# Editing a minibinder against a bacterial NADH dehydrogenase

The target was a bacterial NADH dehydrogenase, or possibly one domain of it. Its site combined a helical surface with a neighbouring strand and loops.

Target sequence: MEQLVVEICAGTSCYLLGSQDLIDALETLPPDKRSKIDLRGITCLKACGHGPNVRIKGVVLSNMTPDRLLQAIEDNL

Starting minibinder, 72 residues: SNIFYDVIVEDLEENVGLTKEEVEKSLKLLIEGKADKDDLVEYFKKKNPELSTEEAEIQAKALEVFAKDLQN

Backbone model:
């Protein structure tokens, strides 16, 4: 089974901007969807001032919210 | 929750100049209630004198919030 890799910036600044809220949102997914996601932490992606940042399929997404993240995941599953 | 640990340590090493051991000691003090955010701000500014108060507060607050998250 191929998993979607979701990389969340976990640096100190992004952490305060709400990276944990992004993790919490992913953990609300039903188990069948959550199991398709490979969640990883990464350092800042040179866009710290526009965080929290996420990278999906090599594309950096800035100013992420729980809703934006869940939508981006749905669009890529 | 643990996906943040190594990344937060790495950022504190880069931004403040703490070693991993110093970060872990600071986390322990926060968890045990023996230090608070304001103690860490002063400590970080001593470790990196060029660190602005604002940056030191960001780093210290991040570690404080992370310490609380580890307890859950």
């Amino acid at each position: 089974m191929e998993q979607l890799v979701v990389e969340i910036c976990a640096g100190t600044s992004c952490y305060l901007l709400g990276s944990q809220d992004l993790i919490d949102a992913l953990e609300t997914l039903p188990p069948d969807k959550r199991s398709k996601i490979d969640l990883r932490g990464i350092t800042c992606l040179k866009a710290c001032g526009h965080g929290p940042n996420v990278r999906i399929k090599g594309v950096v997404l800035s100013n992420m919210t729980p809703d934006r993240l869940l939508q981006a995941i749905e669009d890529n599953l | 929750s643990n996906i943040f640990y190594d990344v937060i340590v790495e950022d504190l090493e880069e931004n403040v100049g703490l070693t991993k051991e110093e970060v872990e000691k600071s986390l322990k003090l926060l968890i045990e209630g023996k230090a608070d955010k304001d103690d860490l701000v002063e400590y970080f500014k001593k470790k990196n004198p060029e660190l602005s108060t604002e940056e030191a507060e960001i780093q210290a607050k991040a570690l404080e919030v992370f310490a609380k998250d580890l307890q859950n």

The binder's first helix lay across target residues including Ala10, Thr12, Tyr15, Ile23 and Gly41 to Thr43, while its fourth helix met Thr12, Tyr15 and Leu16. All structures and binding changes here were computed, not measured in the lab. Each mutant was made from the template, meaning the best design up to that point.

1. Phe4→Pro and Val65→Lys came together. Phe4, in the first helix, had touched target Ala10, Tyr15, Ser19, Gln20 and Ile23, and Val65, in the fourth, had touched Tyr15. The predicted interaction gained strength over the starting design, and this mutant became the template. Pro4 kept only Tyr15, while Lys65 reached Tyr15 and Leu16. Binder Asp11 also settled against target Thr12 and Thr43, and binder Ile58 against Ser13. Proline is often tolerated near a helix's start, and lysine's long stem can cover nonpolar surface, but neither edit could be credited alone.

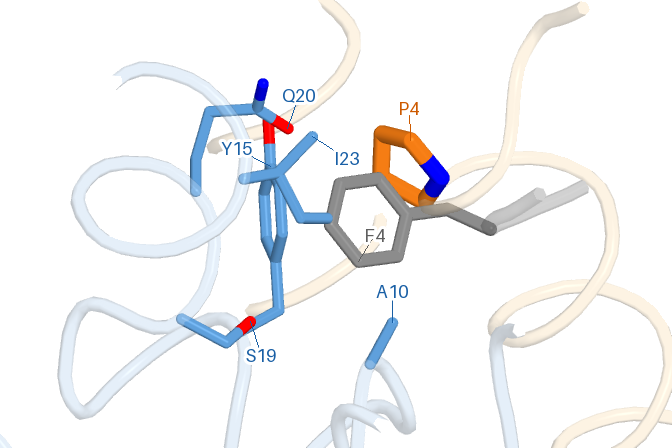
Phe4→Pro, with the old side chain gray, the new one orange, and target Ala10, Tyr15, Ser19, Gln20 and Ile23 blue. In every panel, a dashed line is a polar contact in that particular model; the text follows the consensus of the predictions, so the two can differ.

2. Asp69→Asn changed a fourth-helix residue that had hydrogen-bonded to target Tyr15. Modelled with the target, the mutant seemed a far weaker binder than the template, and no reliable pose emerged. Asparagine is similar in size but neutral, so the tyrosine hydroxyl may have preferred a charged acceptor.

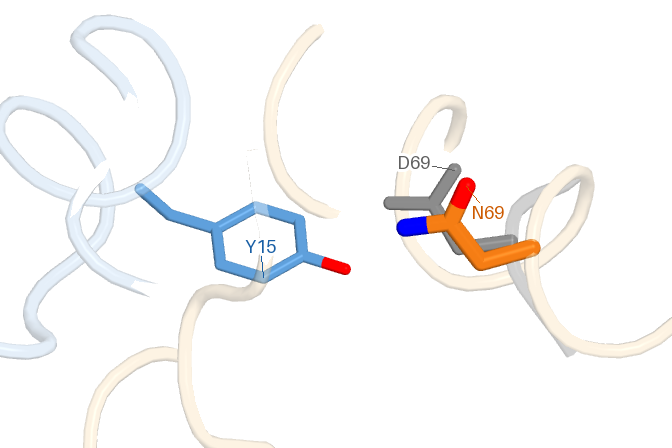
Asp69→Asn laid onto the template's pose, beside target Tyr15.

3. Ile8→Leu and Lys61→Glu accompanied Asp69→Asn. Ile8, in the first helix, had rested on target Thr12 and Tyr15; in the fourth, Lys61 had touched Leu16 and Asp69 had bonded to Tyr15. Relative to the template, the mutant was predicted to bind far worse. Its placement was uncertain, and since Asp69→Asn alone had been so costly, the other edits could not be judged.

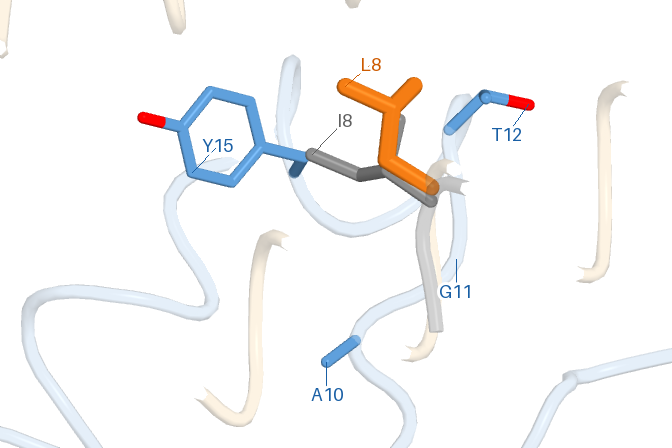
Ile8→Leu laid onto the template's pose, with target Ala10, Gly11, Thr12 and Tyr15.

4. Phe66→Tyr added a hydroxyl to a fourth-helix ring that had leaned on target Tyr15. Predicted binding moved sharply downward from the template's. There was no dependable structure to inspect, but the position may have lacked room or a polar partner for the hydroxyl.

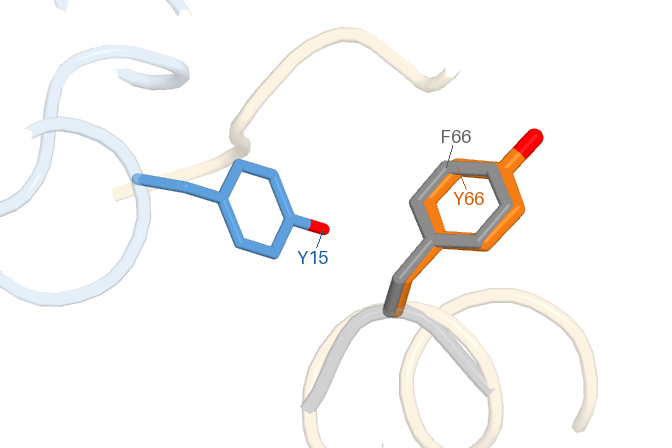
Phe66→Tyr overlaid on the template's pose, next to target Tyr15.

5. Phe66→Leu replaced the same ring against target Tyr15 with a smaller, branched side chain. The computation gave tighter binding, and this mutant became the template. Leu66 still touched Tyr15, and binder Asn2 now met target Ile23 and hydrogen-bonded to Asp24, although binder Ile3 left target Leu39 and Ile58 left Ser13. A compact nonpolar residue perhaps let the helices seat more comfortably.

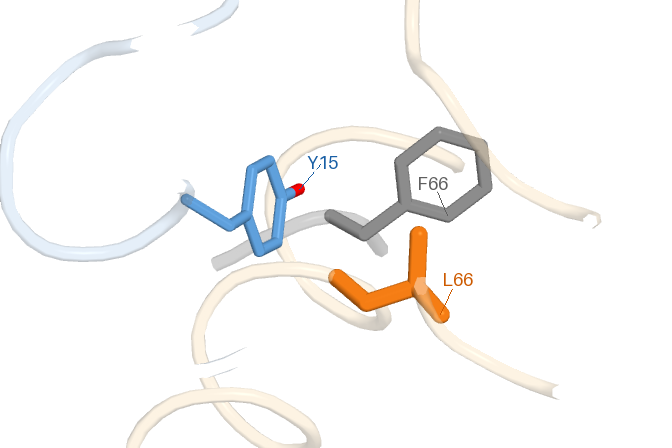
Phe66→Leu beside target Tyr15.

6. Pro4→Phe, Ile8→Gln and Ala62→Leu were combined. In this template, Pro4 had touched target Ala10, Tyr15 and Ile23, Ile8 had touched Tyr15, and fourth-helix Ala62 had sat against Thr12 and Leu16. The edits left the binder's predicted hold much looser, with no trustworthy pose. Crowding at position 62, lost nonpolar contact at 8 or the restored ring at 4 could each have contributed.

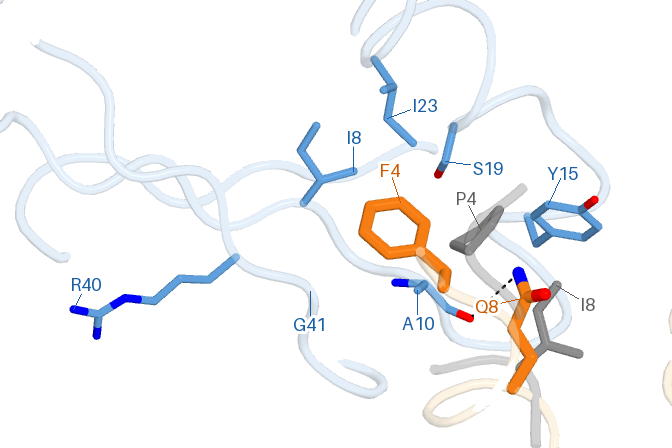
Pro4→Phe and Ile8→Gln, with target residues including Ala10, Tyr15, Ser19, Ile23 and Gly41.

7. Asp11→Glu lengthened a first-helix acid that had touched target Gly11, Thr12 and Thr43 and hydrogen-bonded to Thr12's backbone and side chain. The modelled interaction lost strength against the template. Glu11 kept those bonds and added one to the backbone of target Cys44, but no longer nestled against Thr12. Binder Asn2 lost its contacts, while Ile3 and Ile8 gained some. These trades did not clearly explain the decline.

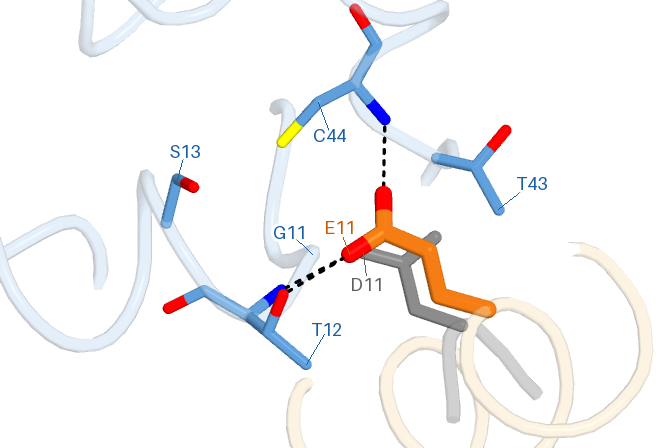
Asp11→Glu among target Gly11, Thr12, Ser13, Thr43 and Cys44.

8. Asp69→Asn returned, now alongside Leu66, again altering the hydrogen-bond partner of target Tyr15. In the modelled complex, the mutant appeared a much weaker binder than the template. It again lacked a convincing pose, supporting the inference that the carboxylate mattered with either residue at position 66.

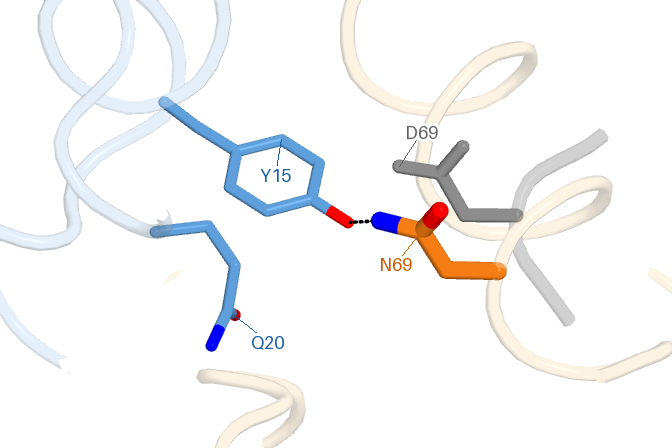
Asp69→Asn with target Tyr15 and Gln20.

9. Asn2→Lys was paired with Ala62→Ser. Asn2, in the binder's opening loop, had touched target Ile23 and bonded to Asp24, while Ala62 had met Thr12 and Leu16. Compared with the template, the mutant was expected to bind far worse. Lys2 made only a hydrogen bond from its backbone to target Gln20, Ser62 kept alanine's contacts, and binder Pro4 slipped off Tyr15. Either the lost Asp24 bonds or a hydroxyl beside nonpolar Leu16 might have been responsible.

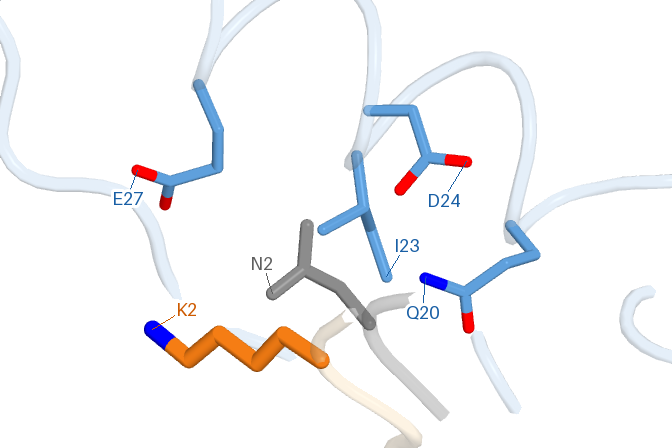
Asn2→Lys near target Gln20, Ile23, Asp24 and Glu27.

10. Val7→Leu and Ile8→Gln changed first-helix neighbours. Val7 had fitted against target Ala10, Gly41, Ile42 and Thr43, and Ile8 against Tyr15. The direction of predicted binding was steeply downward from the template. The binder could not be placed reliably; extra bulk at position 7, polarity at 8, or both may have spoiled the fit.

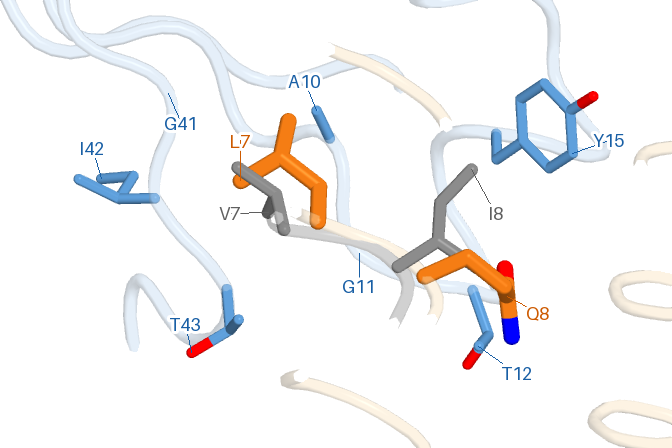
Val7→Leu and Ile8→Gln laid onto the template's pose, with target Ala10 to Thr12, Tyr15 and Gly41 to Thr43.

11. Lys61→Phe put an aromatic ring where lysine had lain against target Leu16. Computed binding was far weaker than the template's, and the pose was unresolved. Phenylalanine usually suits leucine, but this position may have needed a flexible chain with a charged tip that could face water.

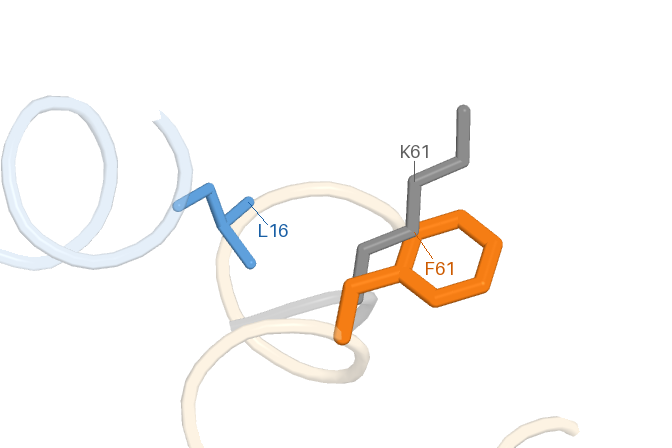
Lys61→Phe beside target Leu16.

12. Glu10→Asp shortened a first-helix side chain that had rested on target Thr43. This left the modelled grip far looser than the template's. Asp10 only grazed Thr43, and binder Asn2 lost its contacts, though Ile3 and Ile8 gained some. With the charge unchanged, shorter reach or aspartate's poorer fit to a helix was a plausible cause.

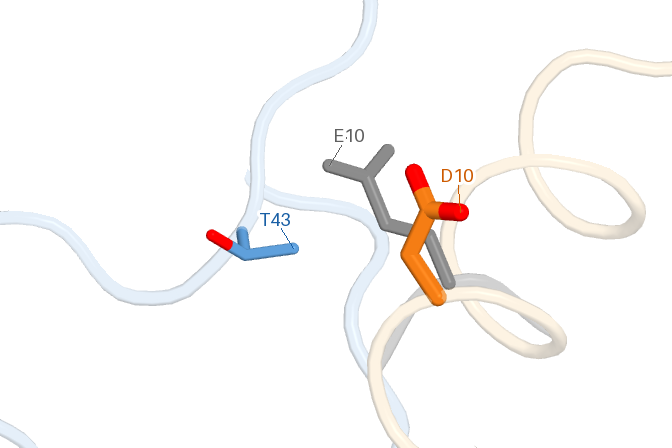
Glu10→Asp beside target Thr43.

13. Glu10→Asn and Asn15→Thr both fell in the first helix, where Glu10 had lain on target Thr43 and Asn15 had just brushed Thr12. The predicted interaction lost a great deal of strength against the template, and no credible pose remained. Another short residue at position 10 fitted the argument about reach, though the edits were not separated.

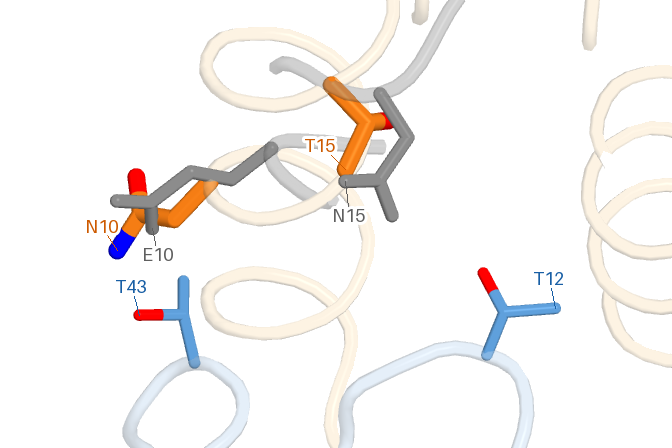
Glu10→Asn and Asn15→Thr with target Thr12 and Thr43.

14. Glu14→Arg came with Leu66→Gln. First-helix Glu14 had scarcely reached target Thr43, whereas Leu66 had pressed on Tyr15. Modelled in complex, this seemed a far weaker binder than the template. Its contacts were uncertain. Glutamine, like tyrosine earlier, may have been too polar for position 66, but the charge reversal at 14 could also have mattered.

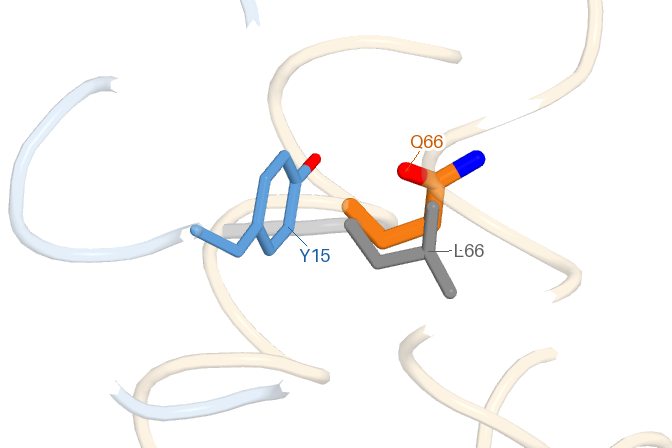
Leu66→Gln overlaid on the template's pose, beside target Tyr15.

15. Asp11→Glu, Tyr43→Ile and Gln59→Lys were made together. Asp11 had bonded to target Thr12 and touched Gly11 and Thr43; fourth-helix Gln59 had touched and bonded to Thr12; the binder's Tyr43, in the third helix, had made no lasting target contact. Relative to the template, the mutant was predicted to bind far better, and it took the template's place. Glu11 both bonded to and lay against Thr12, Lys59 touched it without a hydrogen bond, and Ile43 stayed off the interface. Binder Asn2 let go, while Ile3 gained target Ile23 and Leu39, and Ile8 gained Thr12. Since Asp11→Glu alone had been unfavorable, the gain presumably depended on one or both companions, though the contacts did not show how.

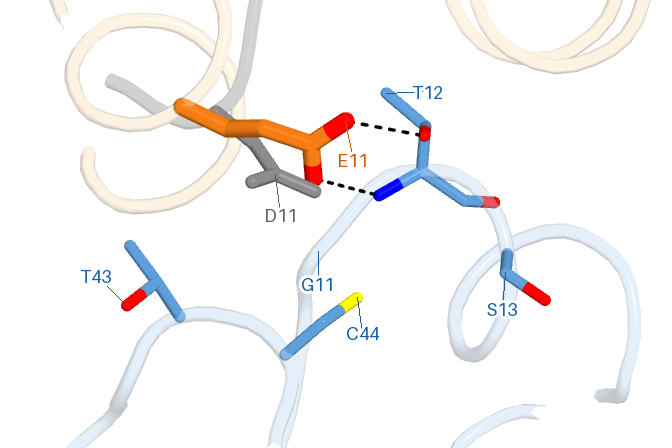
Asp11→Glu with target Gly11, Thr12, Ser13, Thr43 and Cys44.

16. Val7→Leu, on its own, enlarged the residue facing target Ala10, Gly41, Ile42 and Thr43. Predicted binding went far downward from the new template's. Leu7 met the same residues, but binder Glu10 lost target Thr43, suggesting that leucine propped the helix away from the surface.

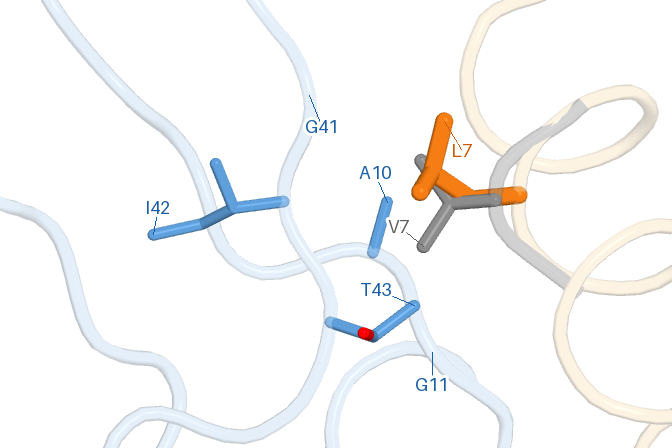
Val7→Leu among target Ala10, Gly11, Gly41, Ile42 and Thr43.

The best design was mutant 15, predicted to bind far better than the start and with a confidently modelled interface. It carried Phe4→Pro, Asp11→Glu, Tyr43→Ile, Gln59→Lys, Val65→Lys and Phe66→Leu.

Final sequence: SNIPYDVIVEELEENVGLTKEEVEKSLKLLIEGKADKDDLVEIFKKKNPELSTEEAEIKAKALEKLAKDLQN

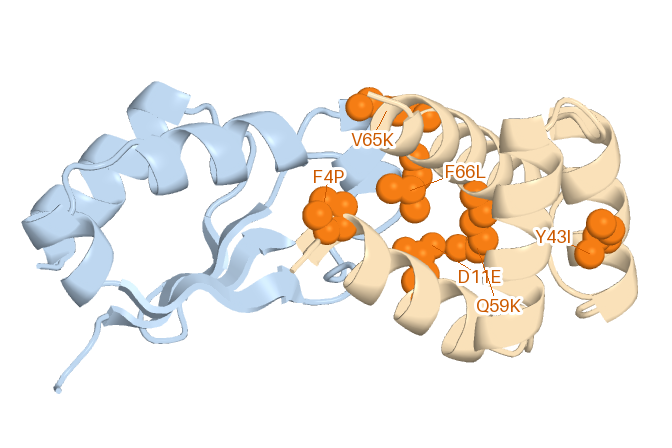
The whole final complex, with the target pale blue, the binder pale orange and side chains that differ from the start as orange spheres.

The predictions favored surrounding target Tyr15 with nonpolar surface from binder Pro4, Ile8, Leu66 and the stem of Lys65, with Asp69 as a charged hydrogen-bond partner. Target Leu16 was covered by small Ala62 and flexible Lys61 and Lys65. Toward the target's strand, the favored arrangement put binder Ile3 on Ile23 and Leu39, compact Val7 against Ala10 and Gly41 to Thr43, and long Glu10 on Thr43. Target Thr12 took hydrogen bonds from an acid at binder position 11, where glutamate was preferred only in company with Ile43 and Lys59.

The clearest things to avoid, each predicted to be costly by itself, were asparagine at binder position 69, tyrosine at 66, phenylalanine at 61, leucine at 7 and aspartate at 10. Even edits that looked conservative mattered in these models, which favored a close match of size, reach and charge at each position.